# Fitting a nanobody to holo-[acyl-carrier-protein] synthase

The surface this nanobody covers on bacterial holo-[acyl-carrier-protein] synthase is made of helices, a short stretch of strand and neighbouring loops. Aromatic and charged side chains sit close together on the helices, while one loop is rich in small residues. Every structure and binding effect described here is computed; nothing has been measured.

Target sequence: MAVIGVGIDVCDLDRFAASMERTPGLRDRLFTPAEAARPLASLAARFAAKEALAKALGAPAGLAWHDAEVFSEESGRPRFDLRGTVRARADQLGVVHVHVSLSHDAGIASAVVVLES

Starting nanobody: QVQLQESGGGLVQAGGSLRLSCAVSGITFEYAIMYWYRQAPGKQRELVAIIFLFGNTQYADSAKGRFTISRDNTKNTVYLQMDNLKPEDTAVYYCNASEDPDVYWGQGTQVTVSS

Predicted starting complex, target first:
């Protein structure tokens, strides 16, 4: 019933694309196989979501990128599937509900995450 | 063999500045989130600053407005610029790299701020 944390992140699509091209293997490091096939704008939004989640969790070292998978419900609504290091941190903080919203427009991808008990 | 080597610590008067460096080898630096922590005598280690893969930063309240974290991916180095230093900033400062799935710590560099 209480907000435990809030995180927001934005990601420039052109800069994201350049980083993916410049650093081979980064896509697979950041995204699960289920996520990695998505278009660039969708990947940038998911990256922003993972960074926003990390910020909301207090940005501890050691969170694994693949332990926070973003999927779409049937309605198209984004959700997190948390496991491993990220689930452990969320449990440590007493997180029961994770809310996420994604957007991309005008060359920017953005995400907001709200953690609730 | 992974190495994180901090440097730039020392003795400085209150109000002064120091620039810490952490040179990193043995990992792919571009994949690492980089952190500065500090530990004063008798206190728990505390987070000071974070720099994410694409340059976004976050600071502890005690560091905001005075400290700046930056990274140079061409030199595999993360920096902490510390301005307007106070005696309370006296601590061992540690560099930390989080390169999924591993976390690595440096050995630390002493910062002493005299009044």
């Amino acid at each position: 019933m209480a907000v435990i944390g809030v995180g927001i992140d934005v990601c420039d699509l052109d800069r994201f694309a350049a980083s993916m091209e410049r650093t081979p293997g980064l896509r697979d490091r950041l995204f699960t196989p289920a996520e990695a096939a998505r278009p660039l704008a969708s990947l940038a939004a998911r990256f922003a979501a993972k960074e926003a989640l990390a910020k909301a969790l207090g940005a501890p070292a050691g969170l694994a990128w693949h332990d926070a998978e973003v999927f779409s419900e049937e309605s198209g609504r984004p959700r997190f599937d948390l496991r491993g290091t990220v689930r452990a941190r969320a449990d440590q903080l007493g997180v029961v509900h994770v809310h996420v919203s994604l957007s991309h427009d005008a060359g920017i991808a953005s995400a907001v995450v709200v953690l609730e008990s | 063999q992974v190495q994180l080597q901090e440097s730039g610590g020392g003795l400085v008067q209150a109000g002064g500045s120091l620039r810490l460096s952490c040179a990193v080898s043995g990992i792919t630096f571009e994949y690492a989130i980089m952190y500065w922590y500090r530990q004063a005598p008798g206190k728990q280690r505390e987070l000071v600053a974070i720099i994410f893969l694409f340059g976004n930063t976050q600071y502890a309240d005690s560091a905001k407005g005075r400290f700046t974290i930056s990274r140079d991916n061409t030199k595999n180095t993360v920096y902490l610029q510390m301005d307007n230093l106070k005696p309370e900033d006296t601590a061992v400062y540690y560099c930390n790299a989080s390169e999924d799935p591993d976390v690595y710590w440096g050995q630390g560099t002493q910062v002493t701020v005299s009044s």

Residues are numbered sequentially along each chain, with no antibody numbering scheme. Each trial makes one swap in the parent sequence, meaning the best nanobody so far, within the binding loops CDR1, CDR2 and CDR3.

1. What does Q58Y do to the bound state? It is predicted to destabilise it. Gln58, in CDR2, only grazes the target's Lys55 and Ala59, and with tyrosine there the complex cannot be modelled reliably. Such light contact does little to explain the loss.

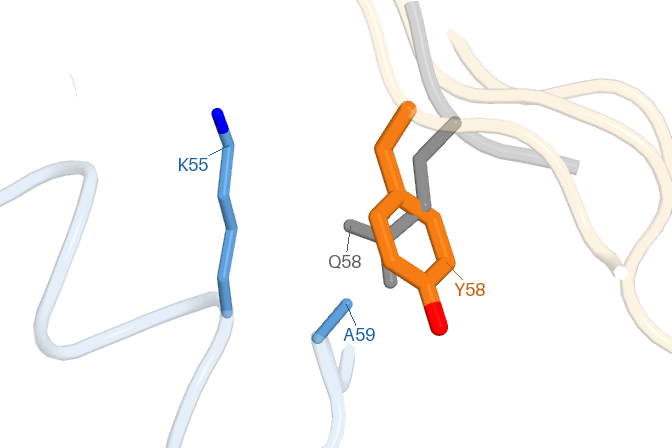
Q58Y beside the target's Lys55 and Ala59, with the old side chain in gray, the new one in orange and target residues in blue. These views use one predicted model apiece and draw its polar contacts as dashes; the text counts only contacts that most of the models share.

2. Is binding impaired by Y31E? Yes, predicted binding is impaired. Tyr31, in CDR1, rests against the target's Thr23, Leu26 and Arg29 and hydrogen-bonds to the backbone of Pro24. The glutamate variant finds no convincing position, suggesting that a negative charge, even near an arginine, cannot replace the broad ring.

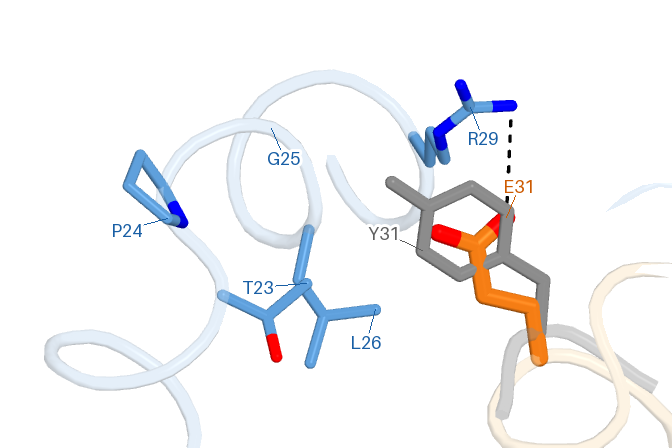
Y31E with the target's Thr23, Pro24, Leu26 and Arg29.

3. Can the L53P variant out-bind the parent sequence? No, it is expected to fall short. Leu53, in CDR2, leans on the target's Trp65, whereas the variant's placement is uncertain. Proline offers less hydrophobic reach and restricts the backbone, and either could matter.

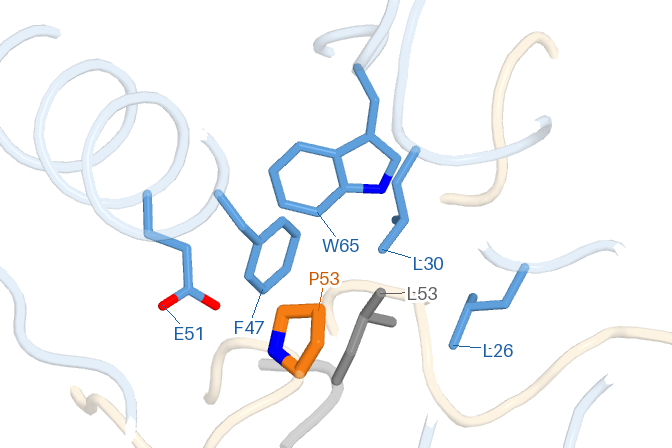
L53P with the target's Leu26, Leu30, Phe47 and Trp65.

4. Does F54L hurt binding? No, it is predicted to help greatly, and the swap joins the parent sequence. Phe54, in CDR2, touches the target's Phe16, Ser19, Leu26 and Phe47, and its backbone hydrogen-bonds to Arg15. Leucine keeps only the two phenylalanines, while the binder's Tyr31 gains contact with the target's Gly25. A smaller hydrophobic side chain may seat more comfortably against these helices.

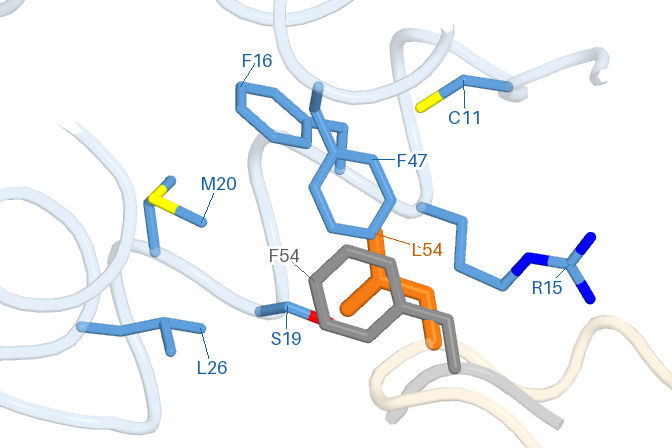
F54L with the target's Arg15, Phe16, Ser19, Leu26 and Phe47.

5. Would the Q58I variant outcompete the parent sequence? No, it is predicted to lose by a wide margin. The binder's Gln58 brushes the target's Lys55 and Ala59, and isoleucine leaves no dependable model of the complex. With tyrosine also losing, this position may prefer a flexible, polar side chain.

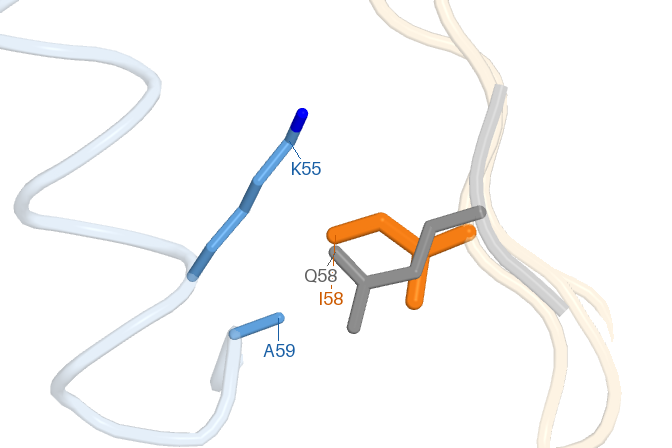
Q58I beside the target's Lys55 and Ala59.

6. Is L54R an upgrade? No, it is a large predicted downgrade. The binder's Leu54 nestles against the target's Phe16 and Phe47, while the arginine variant has no clear binding arrangement. Burying a long, charged side chain in that oily patch is probably costly.

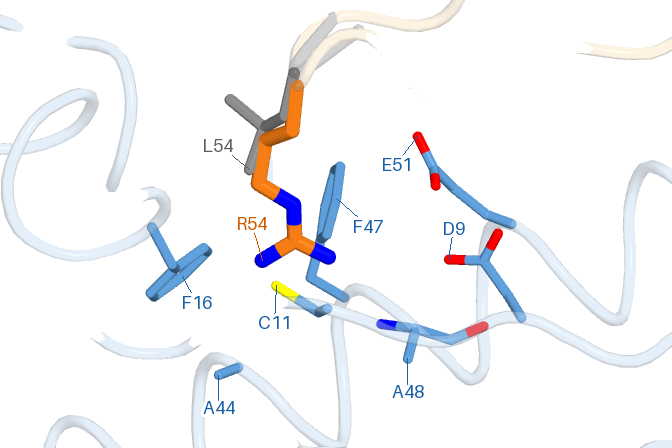
L54R laid onto the earlier design's pose, with the target's Asp9, Phe16, Phe47 and Glu51.

7. How does D100G affect the bound state? The modelled bound state is stabilised, and the swap is kept. Asp100, in CDR3, touches the target's Ala64, hydrogen-bonds to the backbone of Trp65 and uses its own backbone to bond with Arg29. Glycine merely skims this region, but the binder's Glu99 and Pro101 now settle against the target's Arg29 and Ala64, respectively. Glycine's flexibility may let its neighbours fit better.

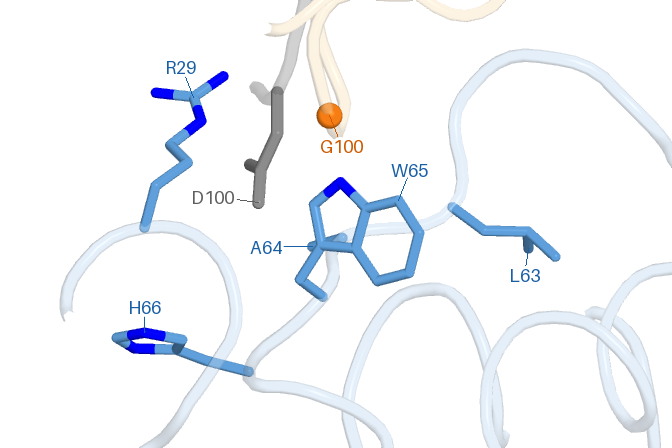
D100G with the target's Arg29, Leu63, Ala64 and Trp65.

8. Does E99D impair binding? Not at all: predicted binding is enhanced, and Asp99 is carried forward. Glu99, in CDR3, lies against the target's Arg29 and hydrogen-bonds to it through its backbone. Aspartate forms a salt bridge instead, as glutamate does in the starting design, and the binder's Asn56 regains a hydrogen bond to the target's Glu51. The shorter acid seems to place its charge better in the altered loop.

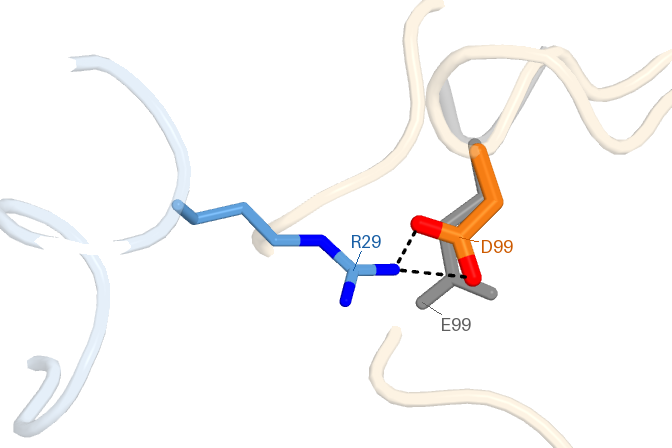
E99D beside the target's Arg29.

9. Can the G100H variant bind more tightly than the parent sequence? No, it falls short in the prediction. Where the binder's Gly100 hardly meets the target, histidine contacts Leu63 and Ala64 and adds hydrogen bonds to Arg29 and the backbone of Gly62. However, the binder's Tyr35 loses its bond to the target's Ala61 backbone, and Pro101 comes away from Ala64. The local gains appear to cost more elsewhere.

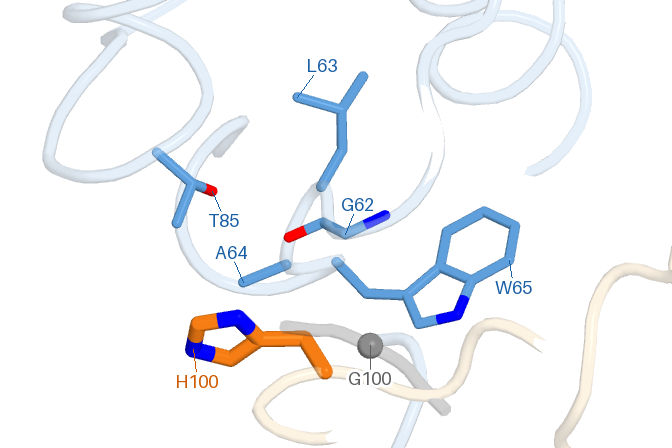
G100H with the target's Gly62, Leu63, Ala64 and Trp65.

10. Does L53F hurt binding? Yes, it is predicted to hurt badly. The binder's Leu53 now sits against both Phe47 and Trp65 of the target, and the phenylalanine variant cannot be placed with any certainty. The rigid ring is hydrophobic too, but may be too bulky for the space.

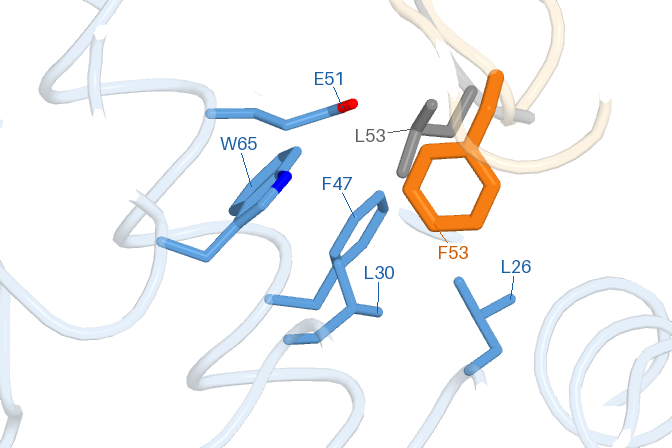
L53F laid onto the earlier design's pose, with the target's Leu26, Leu30, Phe47 and Trp65.

11. Would the L54I variant beat the parent sequence to the target? No, it is expected to lose heavily. Isoleucine keeps leucine's contact with the target's Phe47 but trades Phe16 for Cys11 and Ser19, and its backbone hydrogen-bonds to Arg15. The two side chains are the same size, so branching nearer the backbone probably spoils the fit.

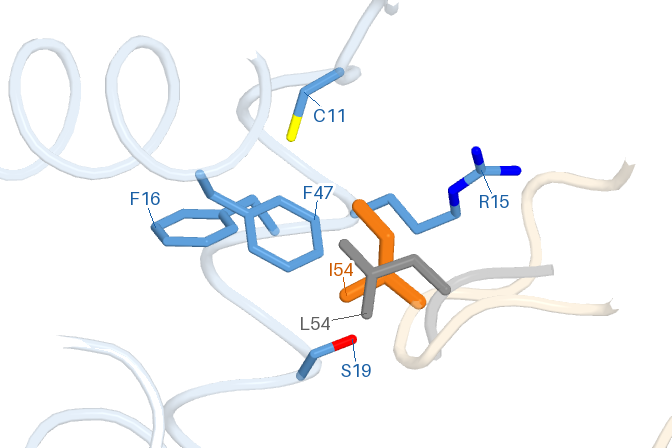
L54I with the target's Cys11, Arg15, Phe16, Ser19 and Phe47.

12. Is Y35N an upgrade? No, the prediction is a steep downgrade. Tyr35, in CDR1, presses on the target's Ala61 and hydrogen-bonds to the backbone of Ala59, Pro60 and Ala61. No trustworthy complex emerges with asparagine, which can also form hydrogen bonds but is probably too short to reach this loop.

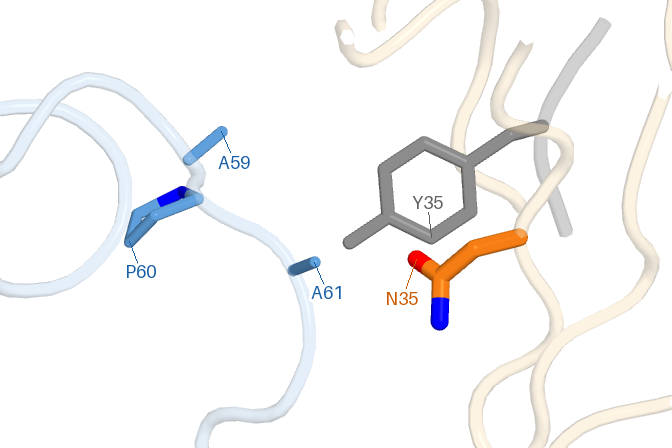
Y35N with the target's Ala59, Pro60 and Ala61.

13. What is the impact of N96H on the bound state? Its computed stability is about the same, and the parent sequence stays as it is. Asn96, in CDR3, grazes the target's Ala61, and histidine makes fuller contact. Meanwhile, the binder's Tyr31 leaves the target's Thr23, and Tyr35 loses its bond to the Ala59 backbone. The gain and losses may roughly cancel.

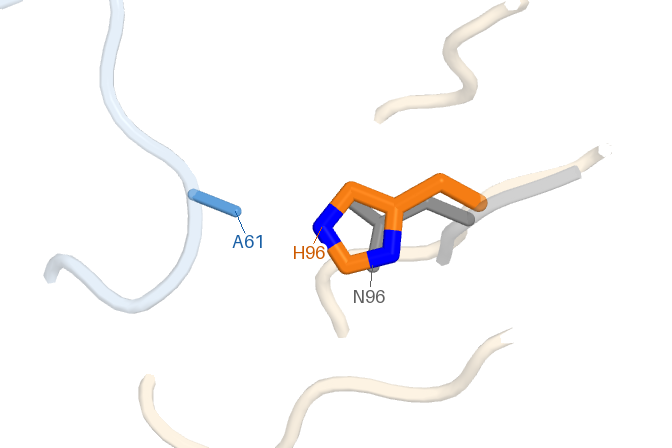
N96H beside the target's Ala61.

14. Is binding impaired by P101Y? Yes, severely, according to the prediction. Pro101, in CDR3, rests on the target's Ala64, whereas tyrosine lies against Arg29. The binder's Asp99 loses its salt bridge to that arginine, and Tyr35 loses its bonds to the target's backbone at Ala59 and Ala61. Replacing a compact, rigid residue with a large aromatic one seems to unsettle both anchors.

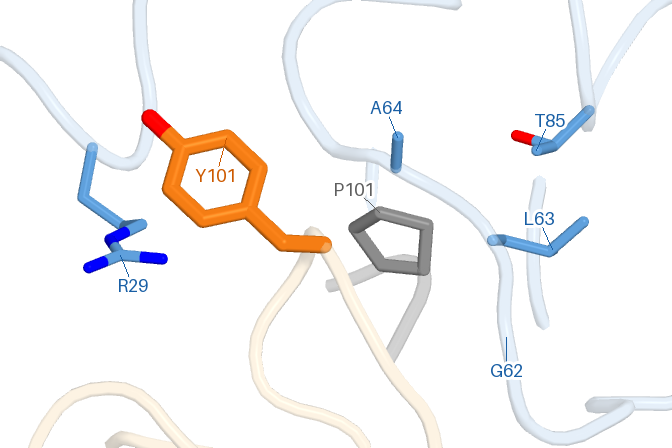
P101Y with the target's Arg29, Gly62, Leu63 and Ala64.

15. Can the N96K variant out-bind the parent sequence? No, it is predicted to fall far short. Like histidine, lysine firms up the contact with the target's Ala61 at the expense of those with Thr23 and Ala59. The contacts therefore don't explain why it fares so much worse, though its positive charge may be poorly accommodated.

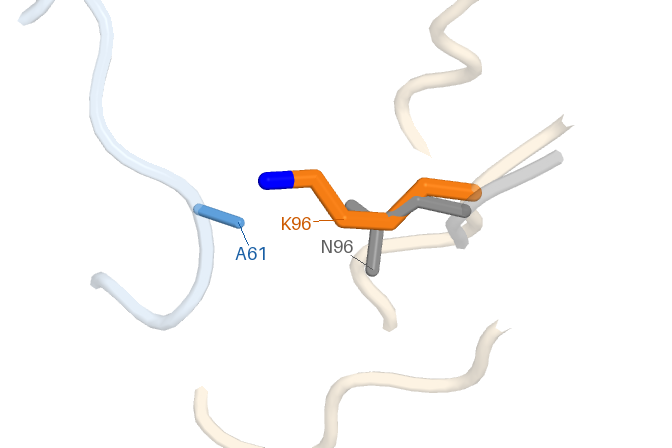
N96K beside the target's Ala61.

16. Does S98K hurt binding? Yes, predicted binding suffers greatly. Ser98, in CDR3, tucks against the target's Ala61 and hydrogen-bonds to the backbone of Gly62. With lysine, the nanobody's position is unresolved. So close an approach to the target's loop probably leaves no room for a long, charged side chain.

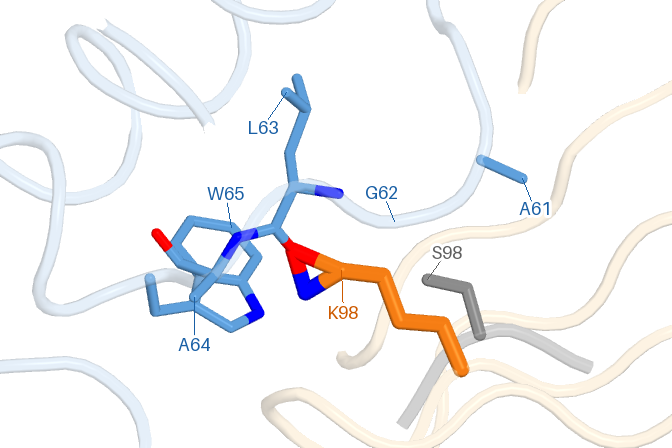
S98K with the target's loop from Ala61 to Ala64 and neighbouring Trp65.

The best design overall carries F54L, D100G and E99D. It is predicted to bind far better than the starting nanobody, and its interface is modelled with confidence.

Final nanobody: QVQLQESGGGLVQAGGSLRLSCAVSGITFEYAIMYWYRQAPGKQRELVAIIFLLGNTQYADSAKGRFTISRDNTKNTVYLQMDNLKPEDTAVYYCNASDGPDVYWGQGTQVTVSS

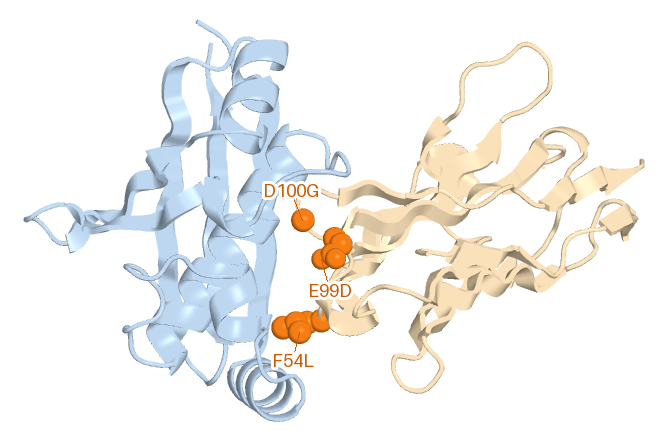
The whole final complex, with the target in pale blue, the binder in pale orange and the side chains that differ from the start as orange spheres.

So what does this target want? Against its Phe16, Phe47 and Trp65, the predictions favor medium-sized hydrophobic side chains of a particular shape: leucine at binder positions 53 and 54. They also favor tyrosines at 31 and 35, which combine ring contacts with hydrogen bonds to the backbone of the target's loops. In CDR3, they favor a small polar Ser98, a short acidic Asp99 facing the target's Arg29, and a compact Gly100 and Pro101. The binder's Glu30, Ile33, Phe52, Asn56 and Val103 also make contacts, but their preferences are untested.

The predictions argue against proline or an aromatic ring at 53, extra bulk or different branching at 54, shortening Tyr35, and large rings at 100 or 101. They also discourage negative charge at 31, positive charge at 54, 96 or 98, and more hydrophobic replacements for Gln58. Above all, they favor judging a swap across the whole interface, since a residue that touches less can leave its neighbours better placed.